User: Here is the target, a barrier-to-autointegration factor-like protein from an arthropod: MSNEDDDDSVMSSTSQKHRNFASEPMGDKGVNELAGIGEVLSKRLEAKGFDKAYVVLGQFLVLKKHEELFIDWMKDICSANTKQASECYHCISDWCDEFL

And here is the starting nanobody: QVQLVESGGGVVQTGDSLMLSCTVSGHIDDILLMGWFRQTPRKQREFVAAIFEPVDVEIYGNSVKGRFTVSRDNAKNMVYLRMNSLKPEDTAVYFCAVLEDPRFLSVKDEGFDYWGQGTQVTVSS

The predicted pose of the binder on its target:
């Protein structure tokens, strides 16, 4: 629970989550391992069927990797703020650049 | 047992089009990527194109973007590669491949579980 972005998303250690996620195959990782996604957002995403990181990858690809569309989707689906959604976007984008 | 069988290879001229087919038979329950690699004599296998099956989205290698199209026919368990504007550097053995394990999700060949025997495409100048 030492997550991440409850009161201050700037203090969430997001750069370390980003590096950890983007440096290896996605595997069966939970959505909470994506940068910008803490426990609150992960529970909301899970409730909508987005429990694994690769399901969020699917949505990213459907949106054709467009940052603005992905940010808007995150705001709509799980009430992410712009910073959280942008961190998640760049985390998945960097993963894709290496692995897809 | 799962089998992938490619067809449609052959000898064509620069600028021609060609369509490859791959039939998937047997039990594959949870496909993540279904697509195509190619191998030339001097290089490792190169990713060409695939469909990310959960959301039916096409992924292309940089060398073929805009020229090749991957598609599928779920009723027949087939995947296709339409190759337009062929160049001599497209000459290769083309392999159909399937990835089903999310732990290895990538377009690198190491993660793909099932492979066809390949079909030769030769593009003459």
């Amino acid at each position: 629970m030492s997550n991440e972005d409850d009161d201050d998303s700037v203090m969430s250690s997001t750069s370390q989550k980003h590096r950890n996620f983007a440096s290896e195959p996605m595997g069966d990782k939970g959505v909470n391992e994506l940068a910008g996604i803490g426990e609150v957002l992960s529970k909301r995403l899970e409730a909508k069927g987005f429990d694994k990181a690769y399901v969020v990858l699917g949505q990213f690809l459907v949106l054709k990797k467009h940052e603005e569309l992905f940010i808007d989707w995150m705001k709509d689906i799980c009430s992410a703020n712009t910073k959280q959604a942008s961190e998640c976007y760049h985390c998945i984008s960097d993963w894709c650049d290496e692995f897809l | 047992q799962v089998q992938l069988v490619e067809s449609g290879g052959g000898v064509v001229q620069t600028g021609d089009s060609l369509m490859l087919s791959c039939t998937v038979s047997g039990h594959i329950d949870d496909i993540l990527l279904m697509g195509w690699f190619r191998q030339t004599p001097r290089k490792q296998r190169e990713f060409v194109a695939a469909i990310f099956e959960p959301v039916d989205v096409e992924i292309y290698g940089n060398s073929v973007k805009g020229r090749f199209t991957v598609s599928r026919d779920n009723a027949k368990n087939m995947v296709y590669l339409r190759m337009n504007s062929l160049k001599p550097e497209d000459t290769a053995v083309y392999f159909c491949a399937v990835l089903e394990d999310p732990r290895f999700l990538s377009v690198k060949d190491e993660g793909f579980d099932y492979w066809g025997q390949g079909t030769q495409v030769t593009v003459s100048s």

How does it sit on the target?

Model: Every structure and outcome I describe is a computational prediction, not a measurement. Residues are numbered sequentially along each chain, not by an antibody scheme.

CDR2 lies against a target helix: the binder's Phe52 touches Leu57, Gly58 and Leu61, its Val55 meets Gly58 and Val62, and its Val57 meets Leu61 and Val62. The binder's Ile59 reaches the target's final residue, Leu100.

In CDR3, Pro102 and Arg103 rest on the target's loop residue Gly27. Pro102 also forms a backbone hydrogen bond with it and touches target Tyr54. The binder's Leu105, Ser106 and Val107 cover the target's Trp95, Phe99 and Leu100, respectively. Val107 also bonds backbone to backbone with Phe99, and binder Lys108 forms a salt bridge with target Glu98.

User: What does I59T do?

Model: It is predicted to impair binding. The binder's Ile59 lies against target Leu100, and with threonine the complex cannot be placed reliably. A shorter, more polar side chain probably covers that leucine less well. The starting design remains the reference, the best so far, against which each variant is built and judged.

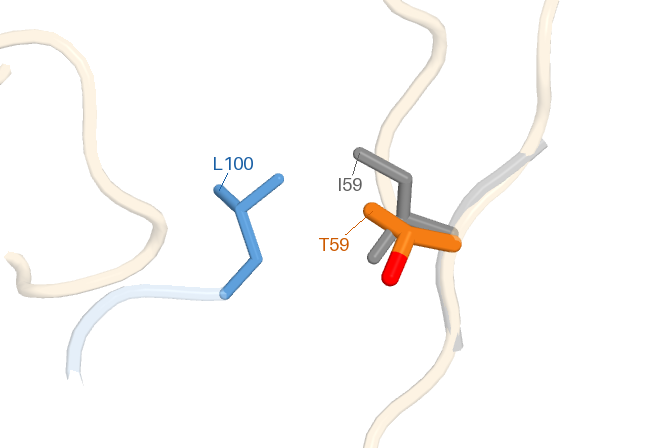
I59T near target Leu100, laid onto the earlier pose, with the old side chain gray, the new one orange and target residues blue. Only one of the repeated predictions is pictured each time, with dashes for its possible hydrogen bonds; a bond that most other predictions lack is treated as absent in the text.

User: And S106N?

Model: Predicted affinity decreases. The binder's Ser106 sits against target Phe99, whereas the asparagine variant has no dependable pose. The larger amide may be less comfortable beside the ring, but there are no new contacts to confirm that.

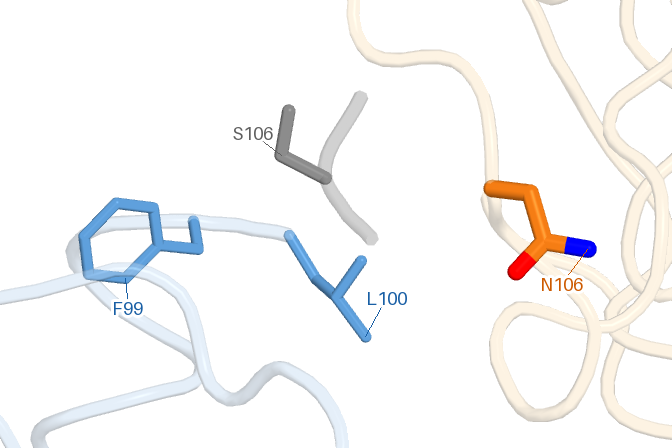
S106N laid onto the earlier pose, with target Phe99 and Leu100.

User: How about V107A?

Model: Predicted binding is weaker, and the placement becomes uncertain. Alanine could still offer the backbone hydrogen bond to target Phe99, so the likelier cost is the lost hydrophobic surface against target Leu100.

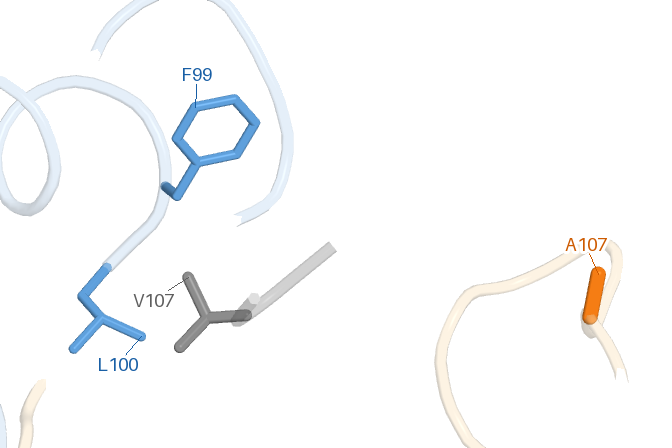
V107A laid onto the earlier pose, beside target Phe99 and Leu100.

User: What happens with L105M/S106K?

Model: The pair is predicted to impair binding. Flexible methionine replaces the leucine on target Trp95, and long, charged lysine replaces the serine on target Phe99. No trustworthy pose emerges, and either mutation could be responsible.

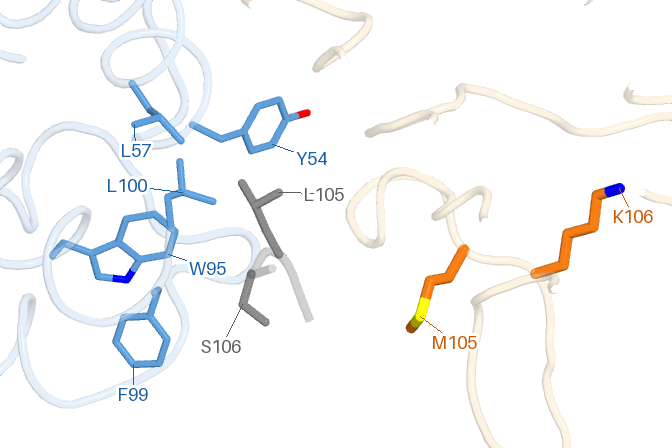
L105M/S106K laid onto the earlier pose, with target Tyr54, Leu57, Trp95, Phe99 and Leu100.

User: And R103Q/F104K?

Model: Predicted affinity increases greatly, and this variant becomes the reference. The binder's Gln103 rests on target Gly27 just as arginine does, and neither phenylalanine nor lysine at binder position 104 touches the target consistently. The contacts therefore don't explain the gain. Moving a positive charge and removing an aromatic ring might favor a suitable CDR3 shape, but neither mutation can be credited alone.

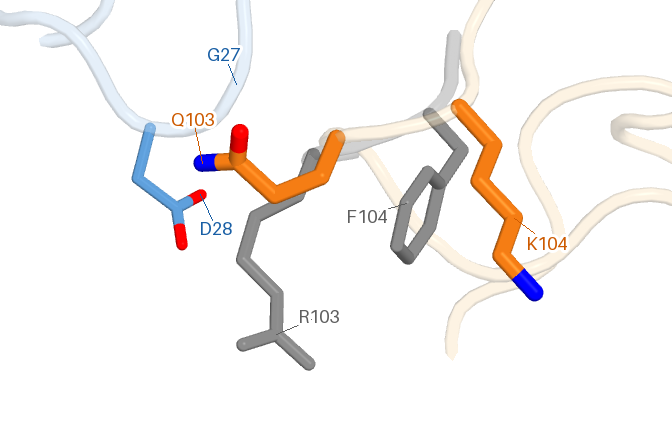
R103Q/F104K beside target Gly27 and Asp28.

User: What does F52Y/S106N do to that reference?

Model: Predicted binding is much weaker, with no reliable pose. Tyrosine adds a hydroxyl to the ring that meets target Leu57, Gly58 and Leu61, a nonpolar patch that may accommodate it poorly. However, S106N is already unfavorable in the starting design, so the loss cannot be pinned on tyrosine.

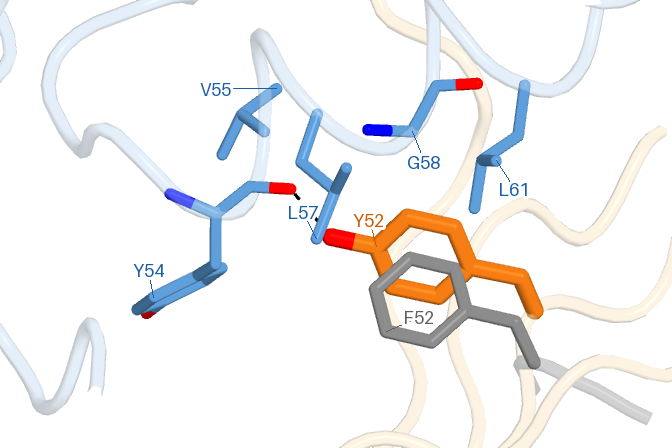
F52Y with target Tyr54, Val55, Leu57, Gly58 and Leu61.

User: What about F52L?

Model: It is predicted to impair binding severely, and the model no longer settles on an arrangement. Leucine is still hydrophobic, so shape seems to matter. Target Gly58 has no side chain, leaving room between Leu57 and Leu61 that a flat ring plausibly fills better.

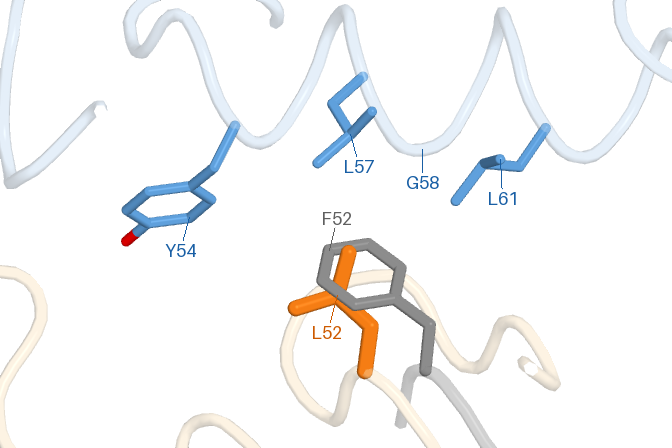
F52L with target Tyr54, Leu57, Gly58 and Leu61.

User: How does V107W fare?

Model: Predicted affinity decreases. The tryptophan keeps contact with target Leu100 and reaches target Leu61, while the binder's Leu32, Phe52 and Pro54 all gain contact with target Tyr54. But the backbone hydrogen bond to target Phe99 disappears, binder Ser106 leaves Phe99, and binder Phe52 leaves target Leu57. The bulky ring appears to shift the binder, and the new contacts do not compensate.

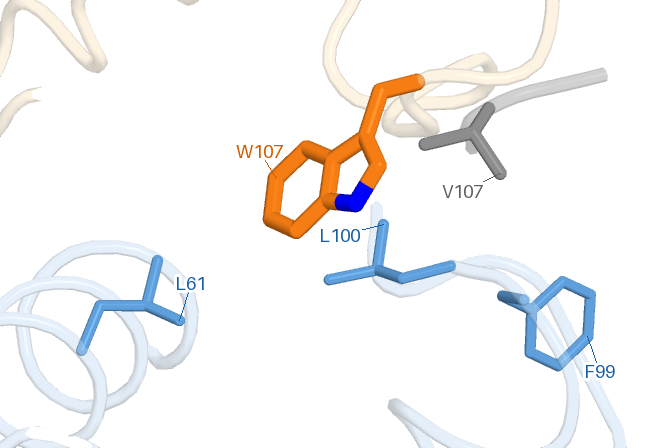
V107W beside target Leu61, Phe99 and Leu100.

User: And S106V/V107T?

Model: Predicted binding is far weaker, and the docking is unresolved. Branched valine replaces the serine on target Phe99, while threonine puts a hydroxyl where valine meets target Leu100. Crowding and added polarity are both plausible causes, which this variant cannot separate.

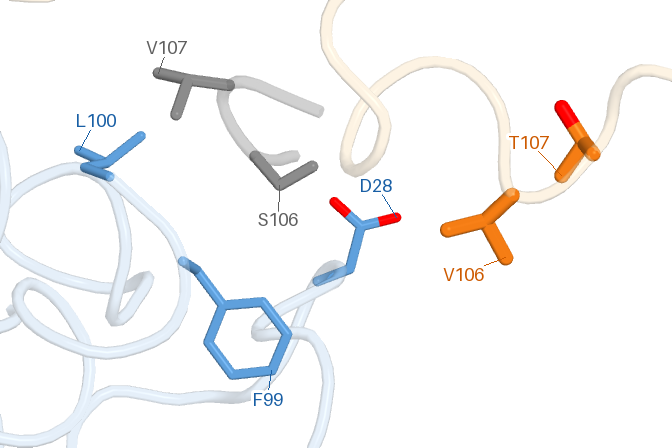
S106V/V107T laid onto the earlier pose, with target Asp28, Phe99 and Leu100.

User: What comes of P102Y?

Model: This mutation is predicted to impair binding. The binder's Tyr102 still touches target Gly27, but the backbone hydrogen bond is gone. Proline restricts the backbone, which probably helps orient its carbonyl toward the target's loop.

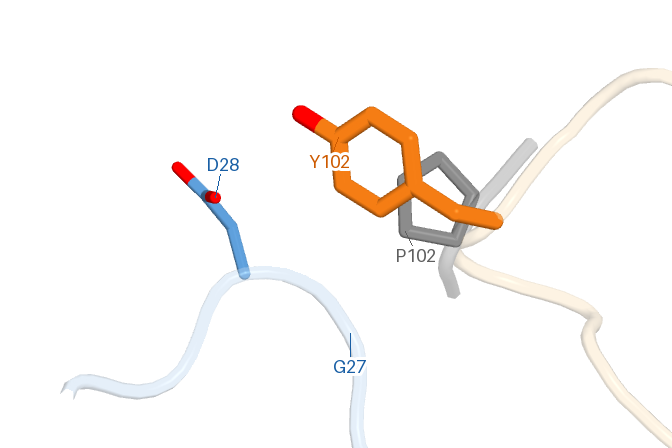
P102Y near target Gly27 and Asp28.

User: And L105K?

Model: Predicted affinity decreases sharply, leaving no convincing pose. The binder's leucine offers a compact, nonpolar surface to target Trp95. Lysine can lie against aromatic rings, but here its flexibility and the cost of burying its charge probably count against it.

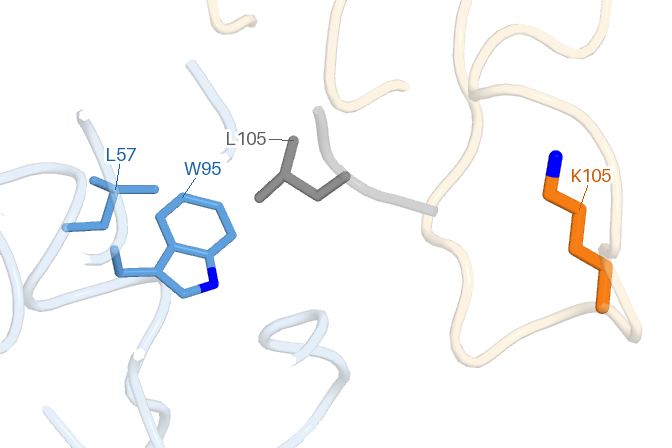
L105K laid onto the earlier pose, with target Leu57 and Trp95.

User: What does Q103A do?

Model: Predicted binding is weaker. Where the binder's glutamine rests on target Gly27, alanine only grazes Gly27 and Pro25. The neighboring binder Pro102 also loses its packing on Gly27. Side-chain length at position 103 seems to help seat this stretch of CDR3.

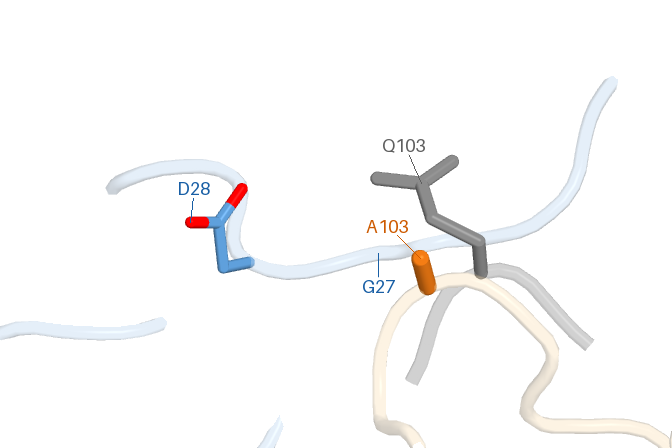
Q103A near target Gly27 and Asp28.

User: How about F52W/S106Y?

Model: Together they are predicted to impair binding greatly, and the binder's position becomes unclear. Both side chains grow, one facing target Leu57, Gly58 and Leu61, the other facing target Phe99. Overcrowding is a reasonable guess, though it could arise at either site.

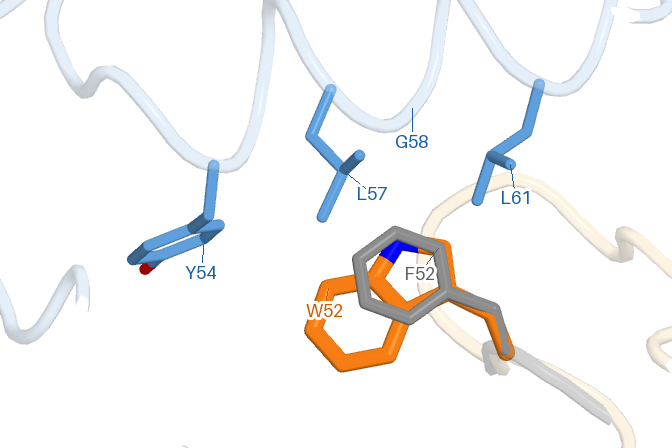
F52W laid onto the earlier pose, with target Tyr54, Leu57, Gly58 and Leu61.

User: And V57A?

Model: Predicted affinity increases, so V57A joins R103Q/F104K in the reference. The binder's valine touches target Leu61 and Val62, whereas alanine keeps only Leu61. Losing a contact does not itself explain a gain, but the smaller side chain may let CDR2 settle more easily against the helix.

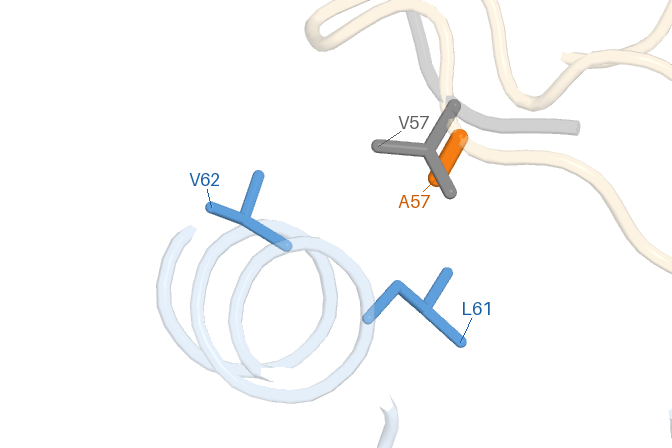
V57A beside target Leu61 and Val62.

User: What about S106N/V107I?

Model: Predicted binding is weaker. Locally, little changes: binder Asn106 lies on target Phe99, and binder Ile107 keeps both the backbone bond to Phe99 and the contact with target Leu100. Binder Lys108 even gains a hydrogen bond to the backbone of target Asp97. Farther away, though, binder Pro102 loses its backbone bond to target Gly27. The larger pair may pull CDR3 out of line, but isoleucine's own effect is unknown.

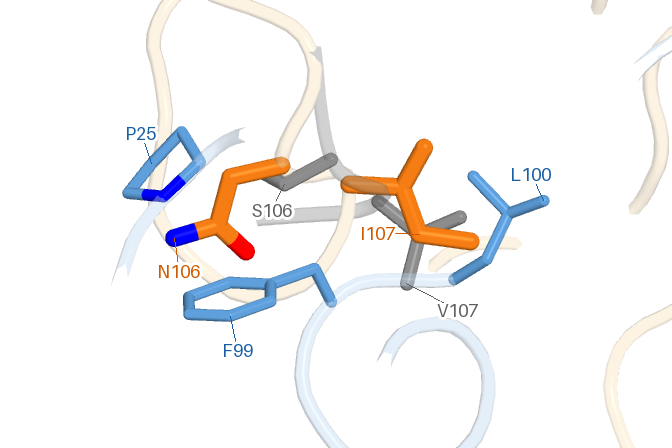
S106N/V107I with target Pro25, Phe99 and Leu100.

User: What does P54L do?

Model: It is predicted to improve binding, and the reference now carries it too. The binder's Pro54 has no persistent contact with the target, while leucine reaches target Val55. This extends CDR2's hydrophobic contact along the helix, a likely source of the gain, although removing proline may also relax the loop.

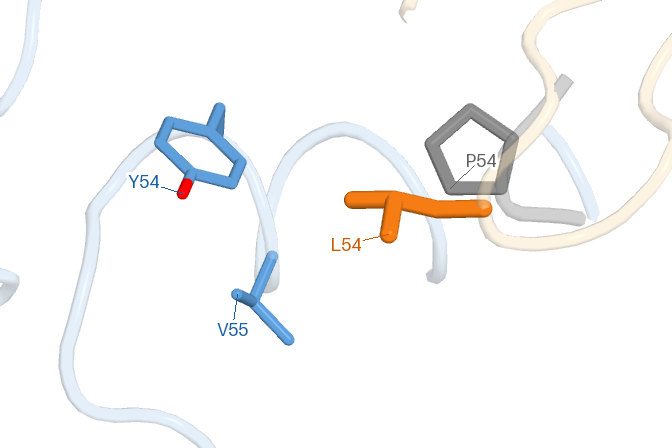
P54L beside target Tyr54 and Val55.

User: And V107T?

Model: Predicted affinity decreases. The binder adopts a different pose, in which Thr107 has no lasting contact with the target, losing both the backbone bond to Phe99 and the packing on Leu100. Threonine is close to valine in size and shape, so its polarity is the likely problem.

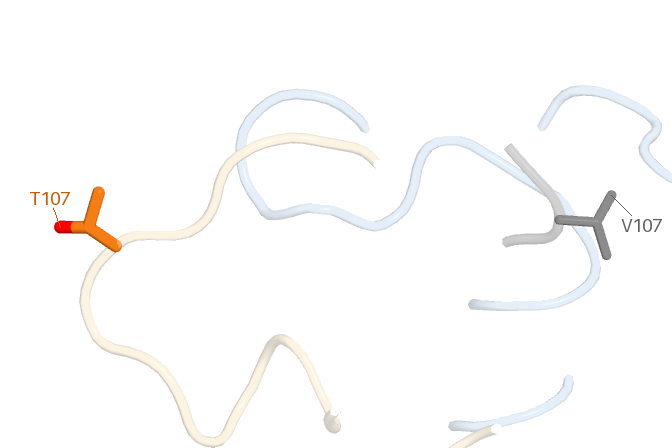
V107T with the old binder laid onto the new pose, where no target residue is close enough to be drawn.

User: Which design comes out best overall?

Model: The one carrying P54L/V57A/R103Q/F104K. Its predicted binding is far stronger than the starting design's, and its interface is modelled with confidence.

Its sequence is: QVQLVESGGGVVQTGDSLMLSCTVSGHIDDILLMGWFRQTPRKQREFVAAIFELVDAEIYGNSVKGRFTVSRDNAKNMVYLRMNSLKPEDTAVYFCAVLEDPQKLSVKDEGFDYWGQGTQVTVSS

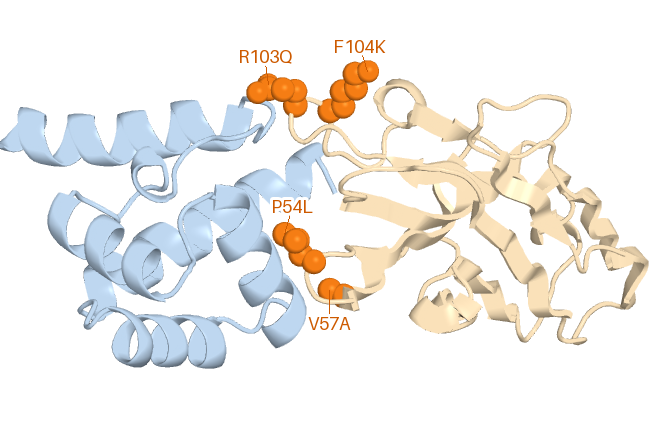
The whole final complex, with the target pale blue, the binder pale orange and the side chains that differ from the start as orange spheres.

User: So what does this target want from a binder?

Model: The predictions favor a closely fitted, largely hydrophobic surface, held in place by backbone hydrogen bonds to the target's Gly27 and Phe99.

In CDR2, they favor phenylalanine at 52 over the target's Leu57, Gly58 and Leu61, leucine at 54 against target Val55, a small alanine at 57 by target Leu61, and isoleucine at 59 on target Leu100. The binder's Val55 also contributes contacts, though no variant tests it.

In CDR3, they favor proline at 102 and glutamine at 103 against target Gly27, with lysine at 104 supported only as glutamine's partner. Toward the target's C-terminus, they favor leucine at 105 on Trp95, a small serine at 106 on Phe99, and a medium-sized, nonpolar valine at 107 on Leu100. The starting salt bridge from binder Lys108 is absent from the best design, so it appears dispensable.

The predictions argue against threonine at binder positions 59 and 107, lysine at 105, leucine at 52, tyrosine at 102, and alanine at 103 or 107. Added bulk at 106 or 107 also fares poorly, although most of those mutations come in pairs. Extra contacts seem to be a poor trade when they cost either backbone hydrogen bond.